Nanobody mutations against a Holdemanella single-stranded DNA-binding protein

The nanobody covers a surface of the Holdemanella single-stranded DNA-binding protein made of acidic strands, a tyrosine-bearing helix, and a helix near the C terminus with both nonpolar and charged side chains. CDR1 lies on the strands, CDR2 and the framework meet the C-terminal helix, and CDR3 spans all three regions. All structures and effects here are computed, and none is confirmed by experiment.

Target: MLNTVAISGVLGYPLELKKDKNGKTYIRSSVSVSRNYKGEDGYYLKDYIGFVAMGQNAEYLAKYAQKGDRIEIKGRMQSYAQTFWEYYEEDCFPKKREKKIYKAEILVEDVEVVSKAERKNTEDGSTATHKYTEEELKEKLEAYRATKETNPDLVF

Starting nanobody: QVQLVESGGGLVQPGGSLRLSCAASGFISSGYVLGWFRQDPGKEREFVAALALADGLKAYADSVKGRFTISRDNAKNTLYLQMNNPKPEDTAVYYCARLSLYPDPYTGLLRSYWGQGTQVTVSS

Predicted complex (target, then binder):
């Protein structure tokens, strides 16, 4: 069934790589997405959109993305329930009942870092981002051929 | 899902011109690089030209710089390679590619997707 989302946004929080009960890695976080409309304060309004990345996508984000970086996500919308307890009294005795709130998030199918926030001498050991020059891009792509090969017989 | 389809290959005379096209279907993140590579039979695939989508930065192999121009028509989702003053050594199968600049963290390989290729032959 049709269910696809593509967004570009800025990471608002440090990413935390976690494992589920089956040992699969995941990241649950959010991106800030600017609207094309300003609010009363003269700044563009923002949406904060939650996502979950699993496995390879989570590892990619953990390795290459940090708070302040722009990423682009393709994925699908999914819902999940959060369960919490509402506490009340009945006949002078404390009681609790289960409540559920349904939330929506993007399940990441593909993710790419678009731009890095400028950083100097980060204390957490994350990479300092350098803006590519033409020569650096050329060297990277020429080295791609020399060190990593895609089997051309599998194209088409 | 992304699909890349090259066209515009064929026979060209030295000193002439030819324009290759790569029609992309599907979503392409602006974090990717689009590029042209070429391959002679029995040789490794080599870089020709690239366009980084995030900032529009272009790069060219030394062998084609000043003769070839990469460009993109965003409205048609089409990447171009304008080949001016081609030489016999430019004869090859030309491939369009979508490349990530960040290797897969498990395999160390760049995430890439390739078109089927189009033959360019520069006659003597």
């Amino acid at each position: 069934m049709l269910n696809t989302v593509a967004i570009s946004g800025v990471l608002g929080y440090p990413l935390e790589l976690k494992k589920d009960k089956n040992g699969k890695t995941y990241i649950r976080s959010s991106v800030s997405v600017s609207r094309n409309y300003k609010g009363e304060d003269g700044y563009y309004l923002k949406d904060y959109i939650g996502f979950v990345a699993m496995g390879q996508n989570a590892e990619y984000l953990a390795k290459y993305a940090q708070k302040g970086d722009r990423i682009e996500i393709k994925g699908r919308m999914q819902s999940y329930a959060q369960t919490f307890w509402e506490y009340y009294e009945e006949d002078c005795f404390p009681k609790k009942r289960e409540k559920k709130i349904y939330k929506a998030e993007i399940l990441v199918e593909d993710v790419e870092v678009v731009s890095k926030a400028e950083r100097k001498n980060t204390e957490d050991g994350s990479t300092a981002t350098h803006k590519y020059t033409e020569e650096e891009l050329k060297e990277k792509l020429e080295a791609y051929r020399a060190t990593k090969e895609t089997n051309p017989d599998l194209v088409f | 899902q992304v699909q890349l389809v090259e066209s515009g290959g064929g026979l060209v005379q030295p000193g002439g011109s030819l324009r290759l096209s790569c029609a992309a279907s599907g979503f392409i993140s602006s974090g990717y690089v689009l590029g042209w590579f070429r391959q002679d039979p029995g040789k490794e695939r080599e870089f020709v030209a690239a366009l980084a989508l995030a900032d529009g930065l272009k790069a060219y192999a030394d062998s084609v710089k000043g003769r070839f121009t990469i460009s993109r028509d965003n409205a048609k989702n089409t990447l171009y390679l304008q080949m001016n003053n081609p030489k016999p050594e430019d004869t090859a199968v030309y491939y369009c590619a979508r490349l990530s600049l960040y290797p897969d963290p498990y395999t160390g390989l760049l995430r890439s997707y390739w078109g089927q290729g189009t033959q360019v032959t520069v006659s003597s």

Numbering is sequential along each chain, with no antibody scheme. Each variant is made from and compared with the template, the best design so far.

Mutating Y to F at position 32 in CDR1 leaves predicted affinity about the same, and the template stays. Removing the hydroxyl costs a hydrogen bond to target D110, but the ring still rests against target E112 and binder F27 gains strand contacts. That bond appears dispensable.

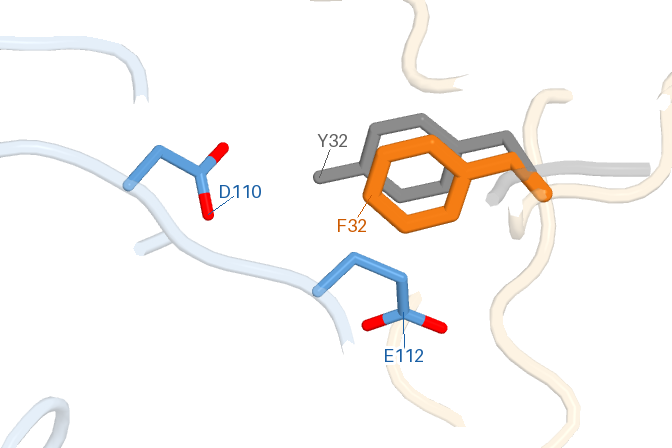
Y to F at position 32, with the old side chain gray, the new one orange, and target D110 and E112 blue. Throughout, dashed lines are the polar contacts of just the one model drawn; the discussion ignores those that don't recur across predictions.

With S to T at position 100 in CDR3, predicted affinity decreases sharply. The serine hydrogen-bonds to target E112, whereas the variant cannot be placed reliably. Threonine keeps a hydroxyl, so its extra methyl group may crowd the site or misdirect the bond.

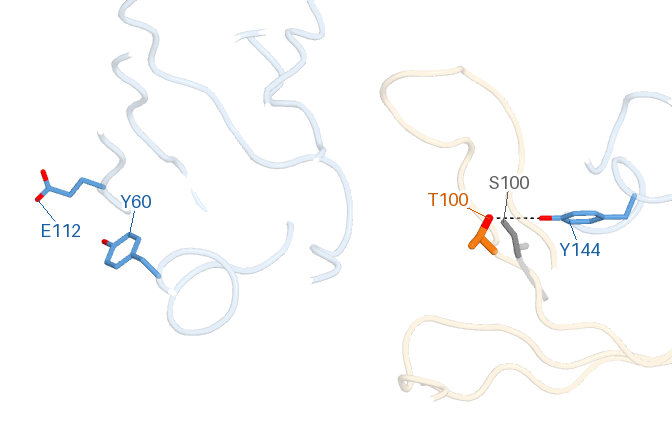
S to T at position 100, with target Y60, E112 and Y144.

Combining G to P at position 31 with S to G at position 100 has a strongly negative predicted effect. Binder G31 only skims the target strands, and the variant's binding mode is uncertain. Proline may strain CDR1, and glycine lacks the hydroxyl that bonds to target E112; either could be responsible.

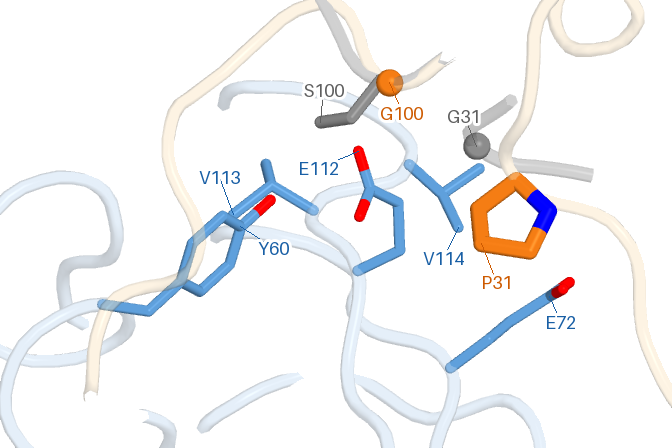
G to P at position 31 and S to G at position 100, overlaid on the template's pose near target Y60, E72 and E112.

A variant with A to G at position 52 and S to T at position 100 is expected to be a much weaker binder. A52, in CDR2, just brushes target L137 in the template. No dependable complex emerges, as with T100 alone, so this says little about position 52.

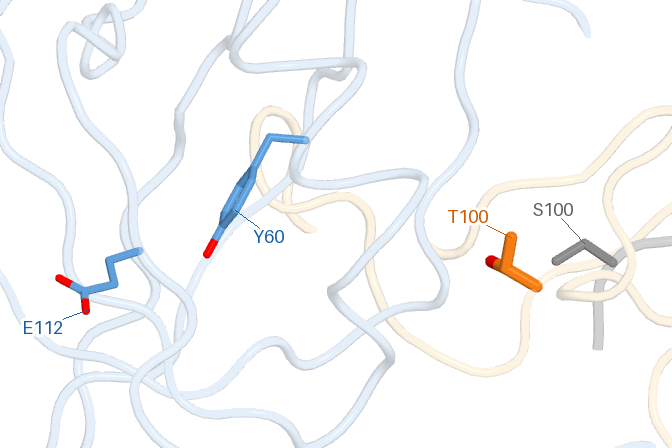
S to T at position 100, with target Y60 and E112.

For S to G at position 29 with Y to F at position 102, predicted affinity decreases. G29 in CDR1 loses the hydrogen bond to target E72, while F102 in CDR3 stays against target Y60, Y64 and V113 and adds K116. The nanobody also shifts, breaking the bond from its S112 to target Y144. The lost bonds may explain the drop, but neither mutation is isolated.

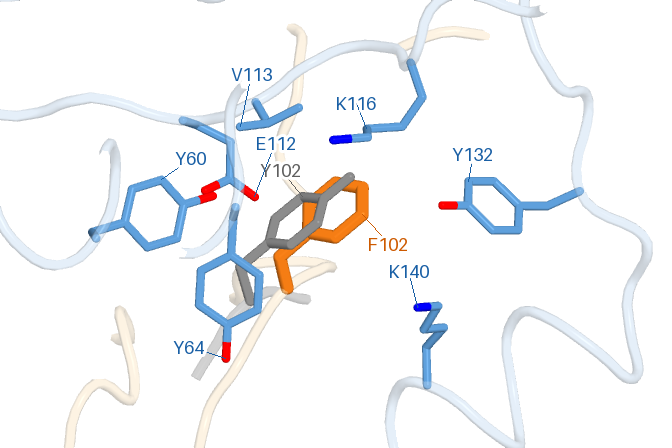
Y to F at position 102, among target Y60, Y64, V113 and K116.

Changing S to R at position 29 greatly decreases predicted affinity. The template's serine bonds to target E72, but the variant has no clear placement. Although arginine complements the acidic strands in charge, it may be too long to fit here.

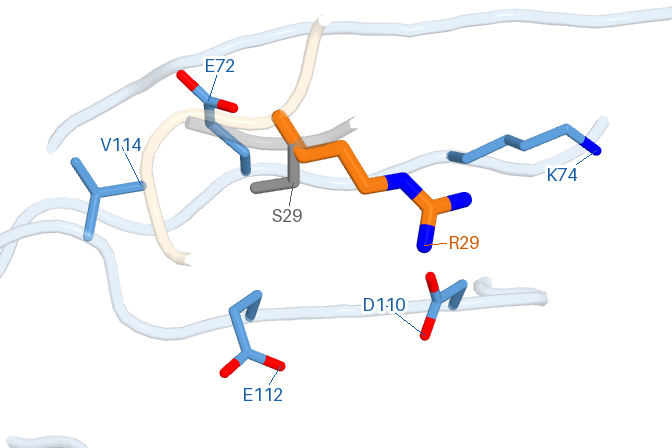
S to R at position 29, overlaid on the template's pose beside target E72, K74, D110 and E112.

The predicted effect of S to N at position 30 in CDR1 is strongly negative. Serine holds target E72 through both backbone and side chain, a geometry the larger asparagine may not reproduce. The variant's own contacts are too uncertain to read.

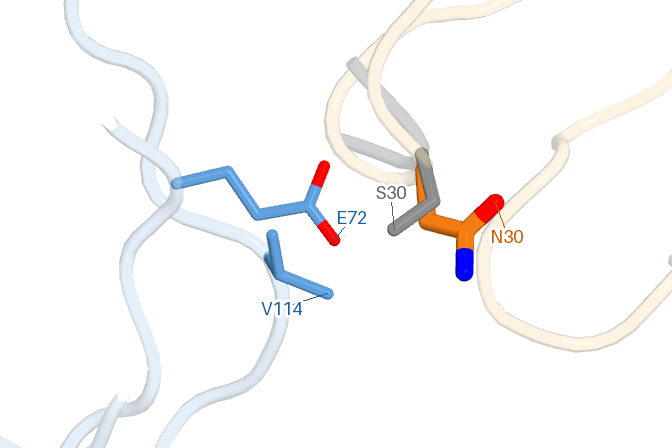
S to N at position 30, overlaid on the template's pose beside target E72 and V114.

Pairing Y to L at position 32 with R to Q at position 111 decreases predicted affinity steeply. In the template, Y32 meets target D110 and E112, while R111 in CDR3 lies against target Y60 and forms a salt bridge with E112. Losing the ring, the charge or both may explain why no convincing complex is found.

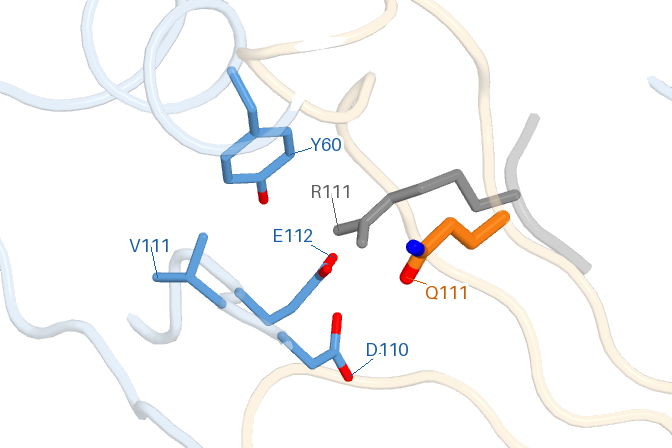
R to Q at position 111, overlaid on the template's pose near target Y60, D110 and E112.

With L to I at position 110 in CDR3, the predicted effect is roughly neutral, and leucine is retained. Either isomer offers a nonpolar surface to target Y144. A salt bridge from binder E44 to target R145 disappears at no evident cost.

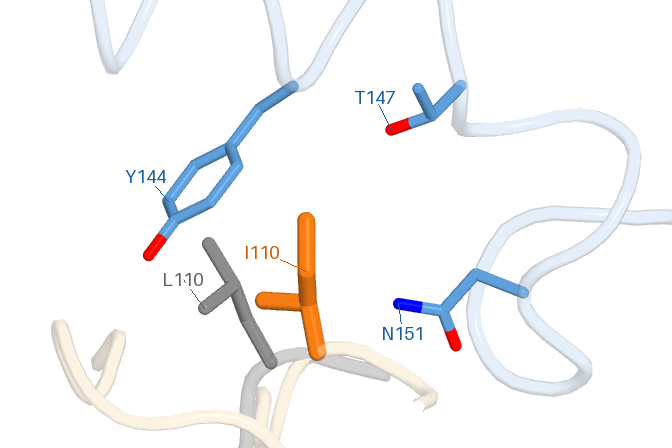
L to I at position 110, with target Y144, T147 and N151.

The variant with S to N at position 112 in CDR3 is expected to be a weaker binder. Serine hydrogen-bonds to target Y144, whereas asparagine only grazes that residue and T147, E149 and T150. The longer amide seems poorly placed to replace the bond.

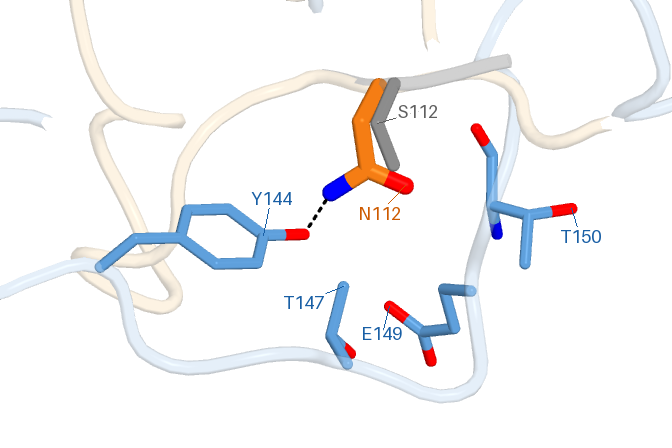
S to N at position 112, with target Y144, T147, E149 and T150.

Mutating Y to H at position 32 increases predicted affinity, and this variant becomes the template. The smaller polar ring stays against target E112 and gives up the bond to D110, while binder F27 gains contact with target E72, I73 and D110. Phenylalanine at position 32 brings the same F27 contacts without a benefit, so contacts alone do not explain the gain.

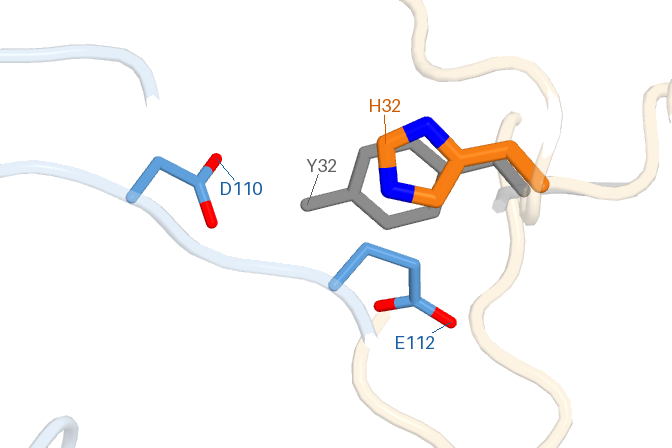
Y to H at position 32, with target D110 and E112.

Together, H to Y at position 32 and S to G at position 112 have a negative predicted effect. Tyrosine restores the bond to target D110, and binder F27 loses its added contacts. Glycine forfeits the bonds that serine makes to target Y144 and D153 in this template. Since the reversion undoes a gain, glycine's share is unclear.

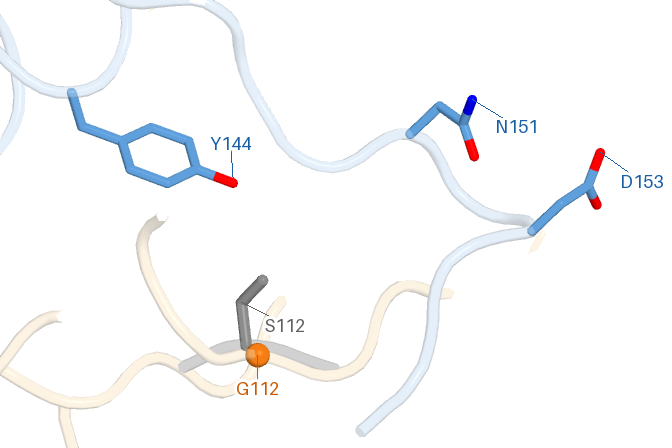
S to G at position 112, with target Y144, N151 and D153.

After F to L at position 27 and G to S at position 31, predicted affinity decreases markedly. The template's F27 ring covers target E72, I73, K74 and D110, while the variant's position is unresolved. Leucine may cover the strands less well, or serine may crowd the space that glycine leaves.

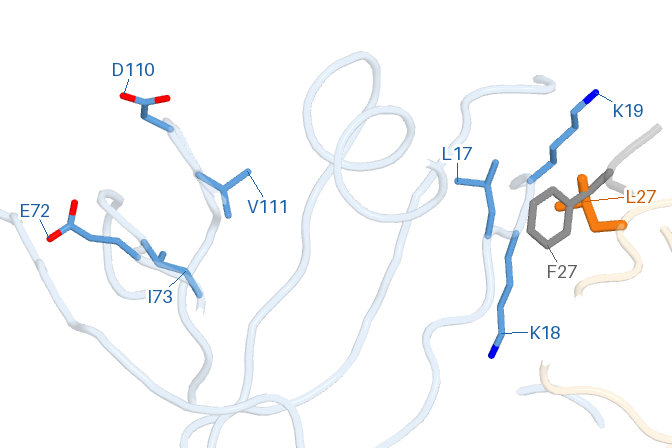
F to L at position 27, near target E72, I73, D110 and V111.

Changing R to H at position 98 in CDR3 is expected to give a far weaker binder. Arginine forms a salt bridge with target D110 in this template, and the variant lacks a reliable binding mode. Histidine, shorter and mostly uncharged, probably cannot keep that bridge and may also alter the loop's shape.

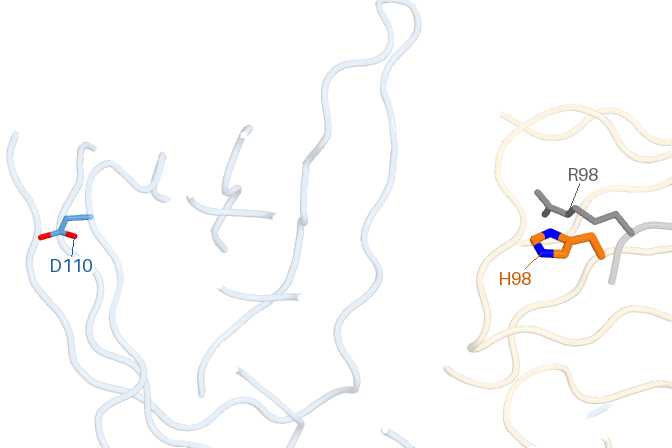
R to H at position 98, with target D110.

With R to Y at position 111 and S to A at position 112, the predicted effect is positive, and both mutations enter the template. Arginine's contacts with target Y60, D110 and V111 give way to tyrosine's with L154 and F156 in the target's tail. Alanine loses serine's bonds but nestles against target Y144, to which both new residues hydrogen-bond through their backbones. Binder H32 gains a bond to target E112, while binder R98 loses its salt bridge. The new nonpolar contacts plausibly outweigh the losses, though neither mutation can be credited alone.

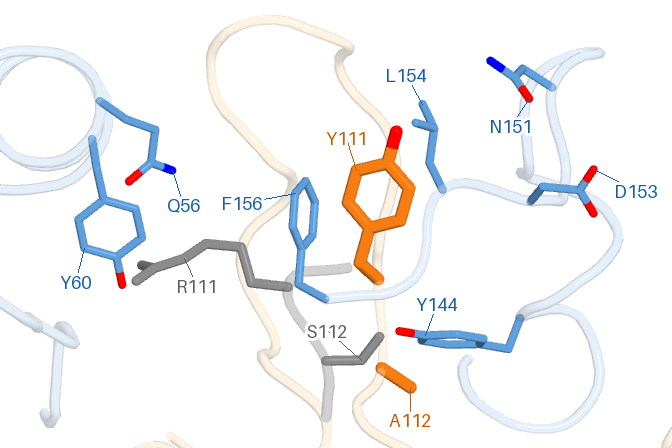
R to Y at position 111 and S to A at position 112, with target Y60, Y144, L154 and F156.

For S to T at position 29 with L to I at position 57, predicted affinity decreases drastically. Binder S29 bonds to target E72, and L57 in CDR2 fits against target Y132, T133, E134 and L137; the variant cannot be positioned with confidence. Both replacements branch close to the backbone, and either might spoil a snug fit.

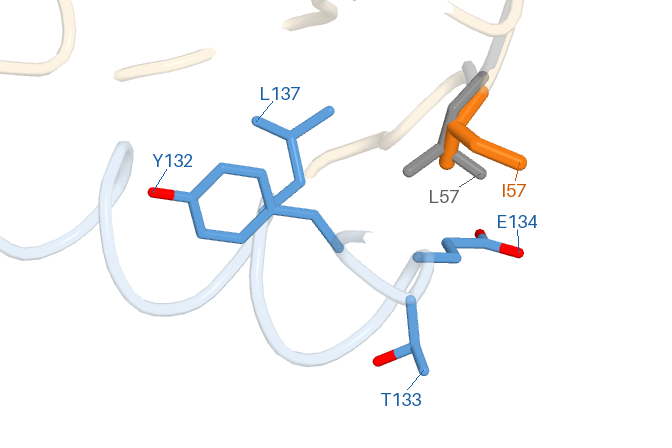
L to I at position 57, with target Y132, T133, E134 and L137.

The best design overall carries H32, Y111 and A112. It is expected to be a much stronger binder than the starting nanobody, with moderate confidence in its modelled interface.

Final nanobody: QVQLVESGGGLVQPGGSLRLSCAASGFISSGHVLGWFRQDPGKEREFVAALALADGLKAYADSVKGRFTISRDNAKNTLYLQMNNPKPEDTAVYYCARLSLYPDPYTGLLYAYWGQGTQVTVSS

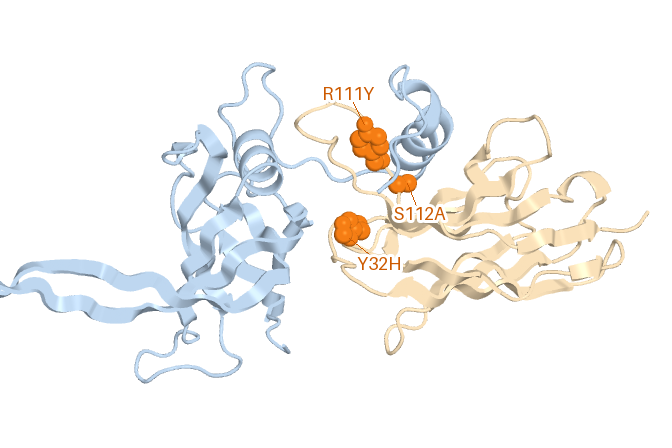
The final complex, with the target pale blue, the binder pale orange and the side chains changed from the start as orange spheres.

On the target's acidic strands, the predictions favor small hydroxyl side chains: binder S29 and S30 for target E72, and binder S100 for target E112. Beside them, histidine is preferred at position 32, and the best design retains F27, G31 and R98. Binder residues 102 to 106 cover the helix from target Q56 to Y64 with rings and hydrogen bonds.

Along the target's C-terminal helix, binder F47, L57, A59, L99, L101 and leucine or isoleucine at 110 supply nonpolar contact, while binder D62 and K65 pair with target K138 and E134. The predictions favor Y111 and A112 together against the target's tail and Y144. They disfavor arginine at 29, asparagine at 30 or 112, histidine at 98 and threonine at 100. Above all, they argue against enlarging the serines that face the strands, even when the change looks conservative or adds a complementary charge.